Mutating a minibinder against a bacterial receiver domain

A proline set in a loop, directly after a lysine, was the most distinctive residue of the site, which also took in a helix bearing phenylalanines and isoleucines. The target was a response regulator from Owenweeksia hongkongensis, represented by its CheY-like receiver domain, and the binder was a helical protein of 68 residues. All structures were computer models, and their effects on binding were predicted, not measured.

Target sequence: MKIMLVDDKDISNFIMRKFIEIRKPDATVKEFTDPAEAFNGINDFNPDIIFLDLNMPIMNGWQFLDKMLTDKLSQKVAILTSSTSNEDMEKSKSYGNVVNFYVKPLTPDELARVFADLNTQS

Starting binder: SLYSAVEPLFLLYVETGNEEVFNDGAELLREIDSYEENGEEGDKKAYRKLKKKSKKLKKKVKKLKAQQ

Predicted starting complex, target first:
Amino acid sequence: MKIMLVDDKDISNFIMRKFIEIRKPDATVKEFTDPAEAFNGINDFNPDIIFLDLNMPIMNGWQFLDKMLTDKLSQKVAILTSSTSNEDMEKSKSYGNVVNFYVKPLTPDELARVFADLNTQS
Amino acid sequence: SLYSAVEPLFLLYVETGNEEVFNDGAELLREIDSYEENGEEGDKKAYRKLKKKSKKLKKKVKKLKAQQ
């Protein structure tokens, strides 16, 4: 399983990598603090899921998702953000490739649920 | 740094399943994020409070590891 982590805060990516090591120790993880670099790597890496923060400088998570739509990229995205806004949650539903919306930090149990859902959809 | 206790807290949660240290780490992260987003960076009193909390949590992790 290939997992992409996109968050401008290193500590958020670190926490996620440690939780992934528990629940999916054989997963290949690529971490990015620069969303433009992450985006340019999607085709070569072809992740099974992208964990995407919304609040990033220069290119925010919404711009990342919009650019995925423009380029017809259908990789699954789980939003993982500090935002508790109902507006953000409702907006996320308009993106067909967004499979979940989570508030940071994601618990190991929530992460196990994400992987279980991916297996039933494959 | 303000984040110095975050890694040890979550690693201890991973090792032991102790939900208290998970909640400690999550709370600290939210407080640091609020401090940085609200433009409080020039507020030395707020910074010192967060740094003291981070040091206290590091000591808590050390104490809990000794009880293993």

Each variant was compared with the parent, meaning the best design up to that point. The first changed Tyr13 to Asp in the binder's first helix. The starting design had no reliable placement on the target, so the tyrosine had no assignable contacts. The variant ranked lower. It could not be placed reliably either, leaving the reason unknown.

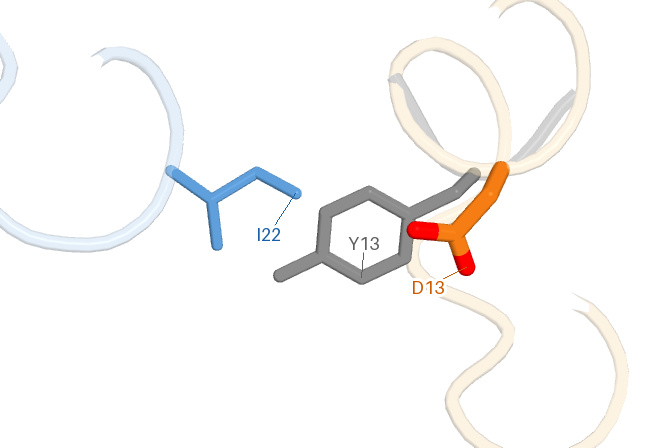
Tyr13 to Asp near target Ile22, with the old binder overlaid on the new pose, the old side chain gray, the new one orange and target residues blue. Dashes in these pictures mark polar contacts in a single prediction; a bond that most other predictions lack is treated as absent in the text.

Glu7 to Asp and Val14 to Ile came together in the same helix, again with no known contacts to begin from. The predicted effect was negative. The pose stayed uncertain, and neither mutation could be singled out.

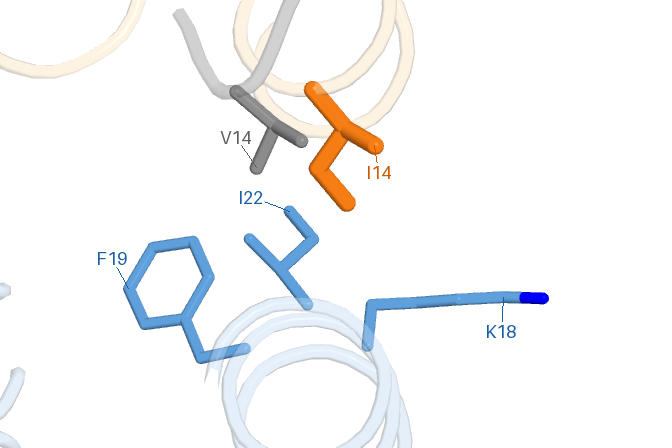
Val14 to Ile, with target Lys18, Phe19 and Ile22.

Glu37 to Asp, in the second helix, was paired with Glu40 to Leu in a loop. Neither glutamate had an established partner. This variant was predicted to bind more tightly and became the parent. It had a defined pose, in which Asp37 formed a salt bridge with target Lys9 and both touched and hydrogen-bonded to target Asn55. Leu40 made no lasting contact. The shorter acid may have suited these polar loops, although the mutations were never tested apart.

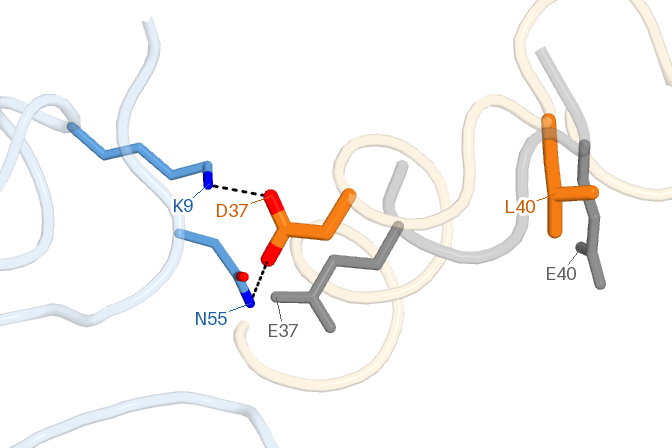
Glu37 to Asp and Glu40 to Leu, with the old binder overlaid on the new pose and target Lys9 and Asn55 drawn.

Ala46 to Lys altered a third-helix position that had no steady contact with the target. The mutation was expected to help, and it was kept. The lysine also stayed clear of the target, and binder Asp37 lost its hydrogen bond to target Asn55, so the contacts did not explain the gain.

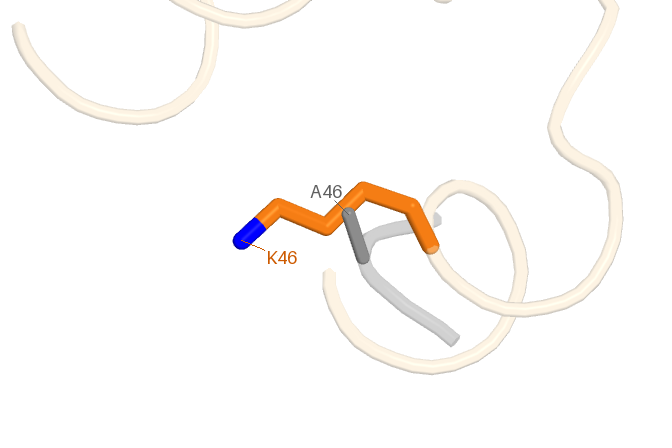
Ala46 to Lys, with no target residue near enough to draw.

Leu29 to Phe replaced a second-helix side chain that rested on target Pro105. The variant was predicted to bind far more weakly. The ring reached target Ile11, Ser12, Ile15, Lys104 and Pro105, while binder Asp33 and Glu36 gained salt bridges to target Lys9. However, binder Val14 came off target Phe19, and binder Phe22 came off target Pro105. The bulkier group probably pushed the binder out of its fit, at a cost the added contacts could not repay.

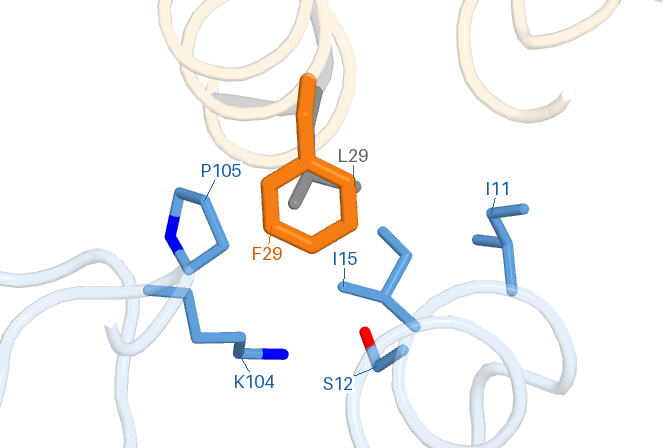
Leu29 to Phe, with target Ile11, Ser12, Ile15, Lys104 and Pro105.

Ser34 to Tyr changed a second-helix residue with no regular target partner. The ranking stayed about level, and the parent was retained. The tyrosine found no partner either.

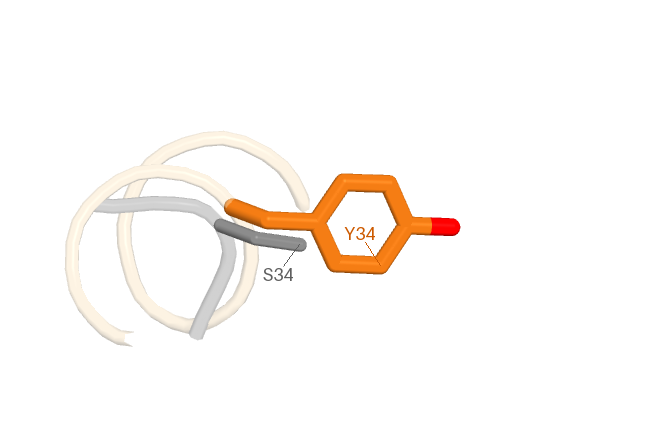
Ser34 to Tyr, with no target residue in drawing range.

Ala26 to Leu and Leu29 to Tyr enlarged two binder residues that lay against target Pro105. By the model, this variant was much less likely to bind. It had no dependable pose. Crowding around the proline was a plausible cause, though the blame could not be divided.

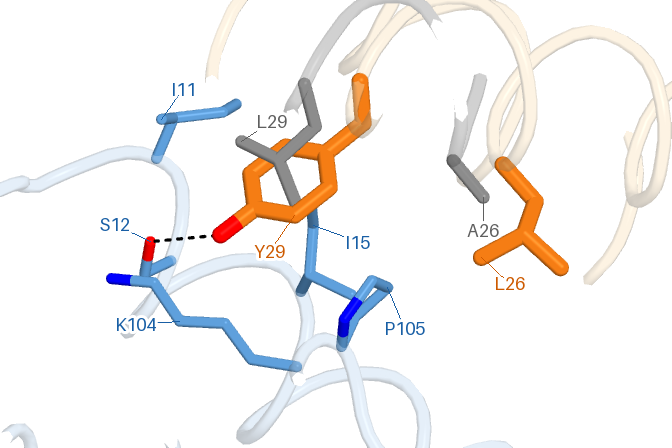
Ala26 to Leu and Leu29 to Tyr, with target Ile11, Ser12, Ile15, Lys104 and Pro105.

Ala26 to His changed only the small residue touching target Pro105. The predicted effect was strongly negative. Again the binder could not be placed with confidence. Together with the leucine variant, this suggested that there was room for little more than a methyl group.

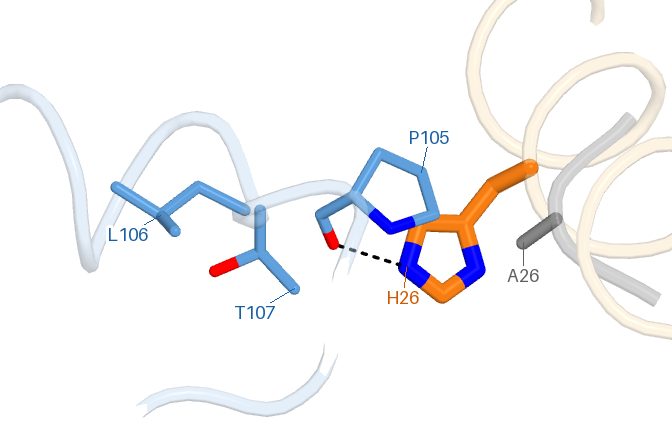
Ala26 to His, with target Pro105, Leu106 and Thr107.

Tyr3 to Leu and Glu7 to Arg were combined in the first helix, where the tyrosine touched target Lys9 and Ile11 and the glutamate lay against target Phe14. The pair ranked lower. Leu3 kept only Ile11, Arg7 touched both Ile11 and Phe14, and the hydrogen bond to target Ser82 passed from binder Asp33 to Asp37. Either the smaller residue at position 3 or the broad arginine tip could have been responsible.

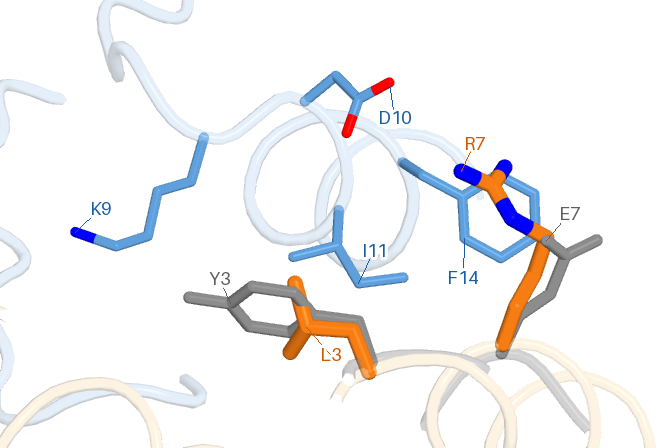
Tyr3 to Leu and Glu7 to Arg, with target Lys9, Asp10, Ile11 and Phe14.

Leu29 to Trp put the largest side chain in place of the leucine on target Pro105. It was expected to hurt severely. No trustworthy pose remained. All three aromatic replacements had now appeared in much poorer variants, pointing to a space that suited leucine but not a ring.

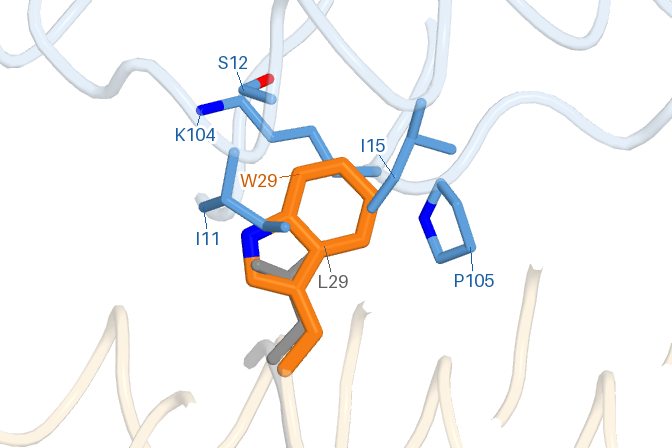
Leu29 to Trp, with target Ile11, Ser12, Ile15, Lys104 and Pro105.

Glu7 to Met removed the charge from the residue lying on target Phe14. Predicted binding was much weaker. Methionine spread over target Ile11, Phe14 and Ile15, while binder Leu11 lost target Phe14 and Lys18. A wholly nonpolar side chain may have settled too far into this patch and shifted the helix.

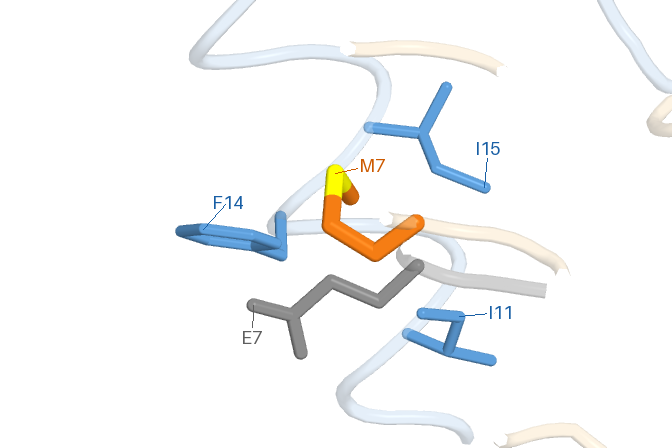
Glu7 to Met, with target Ile11, Phe14 and Ile15.

Phe10 to Leu shrank a first-helix residue that spanned target Ile15, Phe19 and Pro105. The variant ranked far lower. Leucine reached only Ile15, and a new salt bridge from binder Asp33 to target Lys9 did not compensate. The ring appeared necessary to fill the space between the target's helix and its proline loop.

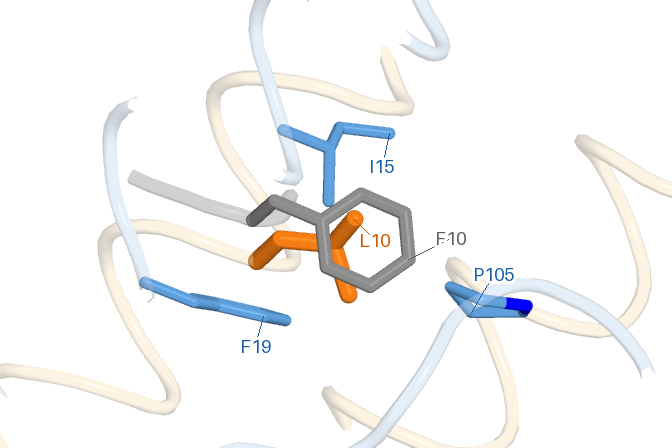
Phe10 to Leu, with target Ile15, Phe19 and Pro105.

Glu36 to Ile replaced a second-helix acid that only grazed target Lys9. The predicted effect was positive, and this variant became the parent. Isoleucine was just as marginal a contact, so the cause of the improvement was unclear.

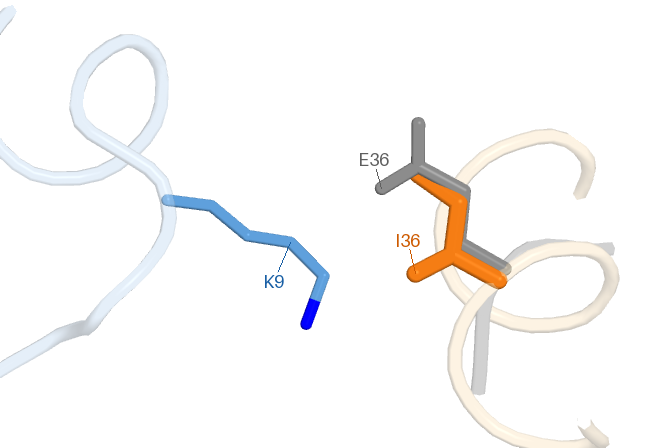
Glu36 to Ile, with target Lys9.

Glu7 to Lys was combined with Ser34 to Tyr. The glutamate lay on target Phe14, while the serine had no steady contact. The model rated this variant more likely to bind, and both mutations were carried forward. Lys7 touched target Ile11 as well as Phe14, and Tyr34 remained off the interface. The tyrosine's neutral result in an earlier parent pointed toward the lysine, which was never tested alone. Its slender chain may have covered the patch while its charged tip stayed in water. Reaching Ile11 was not enough in itself, since arginine and methionine had done so too.

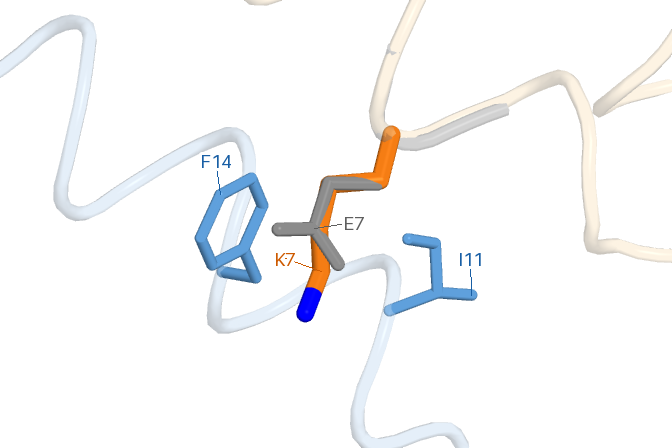
Glu7 to Lys, with target Ile11 and Phe14.

Lys56 to Arg exchanged basic residues in the third helix, away from the target. Predicted binding was essentially unchanged, and the mutation was not kept. Arginine likewise made no stable contact.

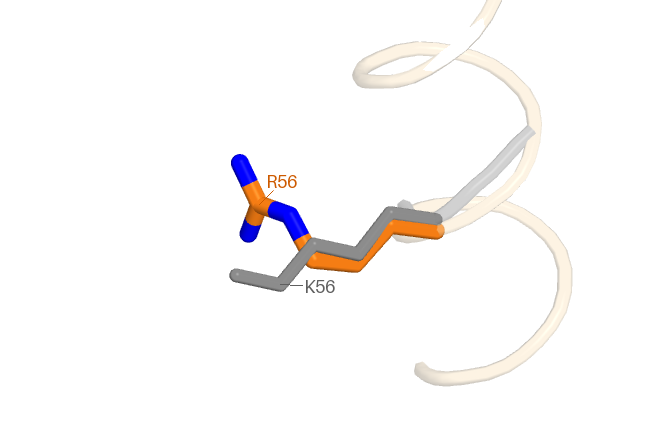
Lys56 to Arg, with no target residue close enough to show.

Leu11 to Glu was then tried alongside Lys56 to Arg. The leucine lay against target Phe14 and Lys18, and the binder's lysine had no partner. The variant ranked about even with the parent, which stayed in place. Glu11 held on to Phe14 but lost Lys18, forming no salt bridge despite the opposite charges. Arg56 remained uninvolved.

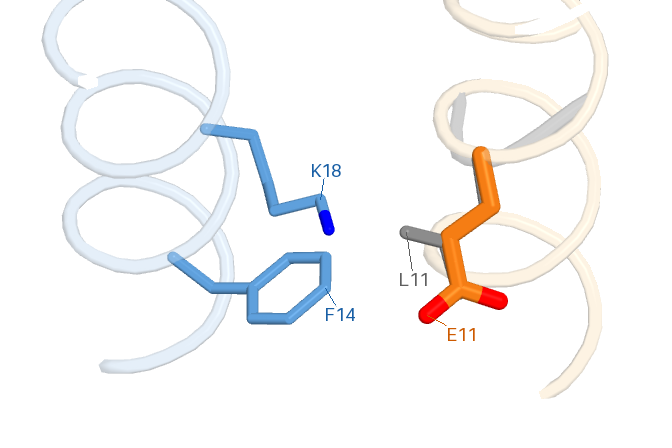
Leu11 to Glu, with target Phe14 and Lys18.

Tyr3 to Phe removed the hydroxyl from a ring that, in this parent, touched target Ile11. The mutation was expected to hurt. Phenylalanine kept that contact and binder Ile36 settled against target Lys9, but binder Arg30 lost target Val103. The hydroxyl had no identified bonding partner, so a small shift of the whole binder was only a tentative explanation.

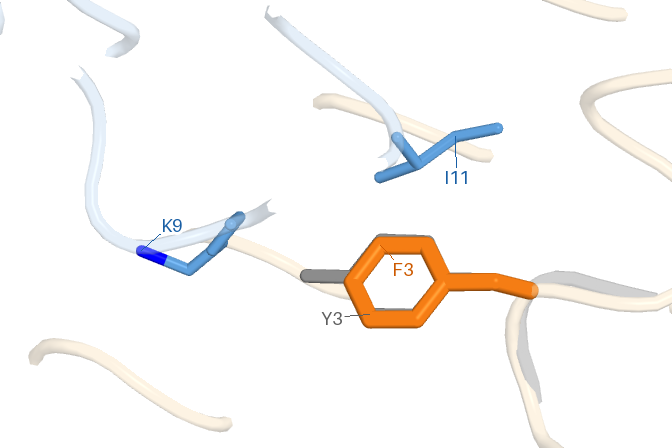
Tyr3 to Phe, with target Lys9 and Ile11.

Leu11 to Glu was also made alone, replacing the leucine on target Phe14 and Lys18. The predicted effect was neutral, and the parent stood. As before, glutamate touched only Phe14, suggesting that the contact with Lys18 contributed little.

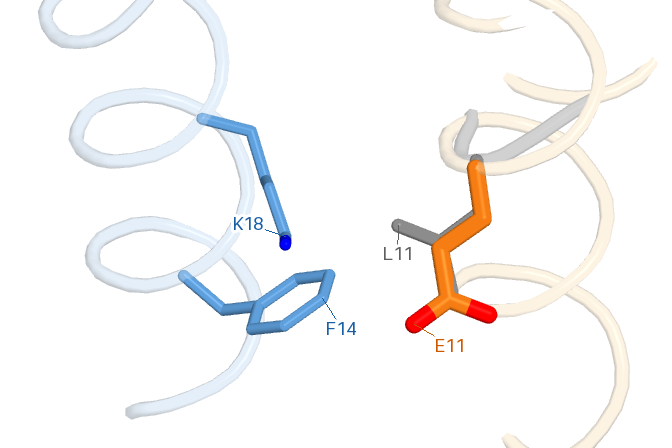
Leu11 to Glu as a single mutation, with target Phe14 and Lys18.

The best design overall carried Glu7 to Lys, Ser34 to Tyr, Glu36 to Ile, Glu37 to Asp, Glu40 to Leu and Ala46 to Lys. It ranked far above the start and had a confidently modelled interface.

Final binder: SLYSAVKPLFLLYVETGNEEVFNDGAELLREIDYYIDNGLEGDKKKYRKLKKKSKKLKKKVKKLKAQQ

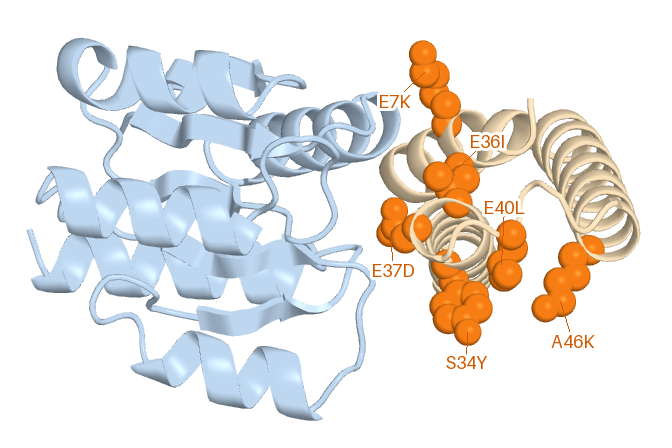
The final complex, with the target pale blue, the binder pale orange and side chains that differ from the start as orange spheres.

The predictions favored a closely fitted nonpolar core around target Pro105, Phe19 and Ile15. From the binder, this called for an aromatic ring at position 10, a small alanine at 26 and leucine at 29. Binder Tyr13, Val14 and Phe22 completed the cover of target Phe19 and also reached target Pro108, Ile22 and Thr107, respectively. Along target Ile11 and Phe14, the preferred design had binder Tyr3, Val6 and Lys7, while position 11 tolerated leucine or glutamate.

Beside this core, the favored pose matched the target's polar loops with charged side chains. Binder Asp37 paired with target Lys9, and binder Asp33 bonded to target Ser82 and Lys104. Binder Arg30 lay on target Val103 and hydrogen-bonded to the backbone of target Lys104. The predictions argued against enlarging binder positions 26 or 29, shrinking Phe10, placing methionine at 7 or removing the Tyr3 hydroxyl. Extra contacts at one position were a poor guide when they came with lost packing elsewhere.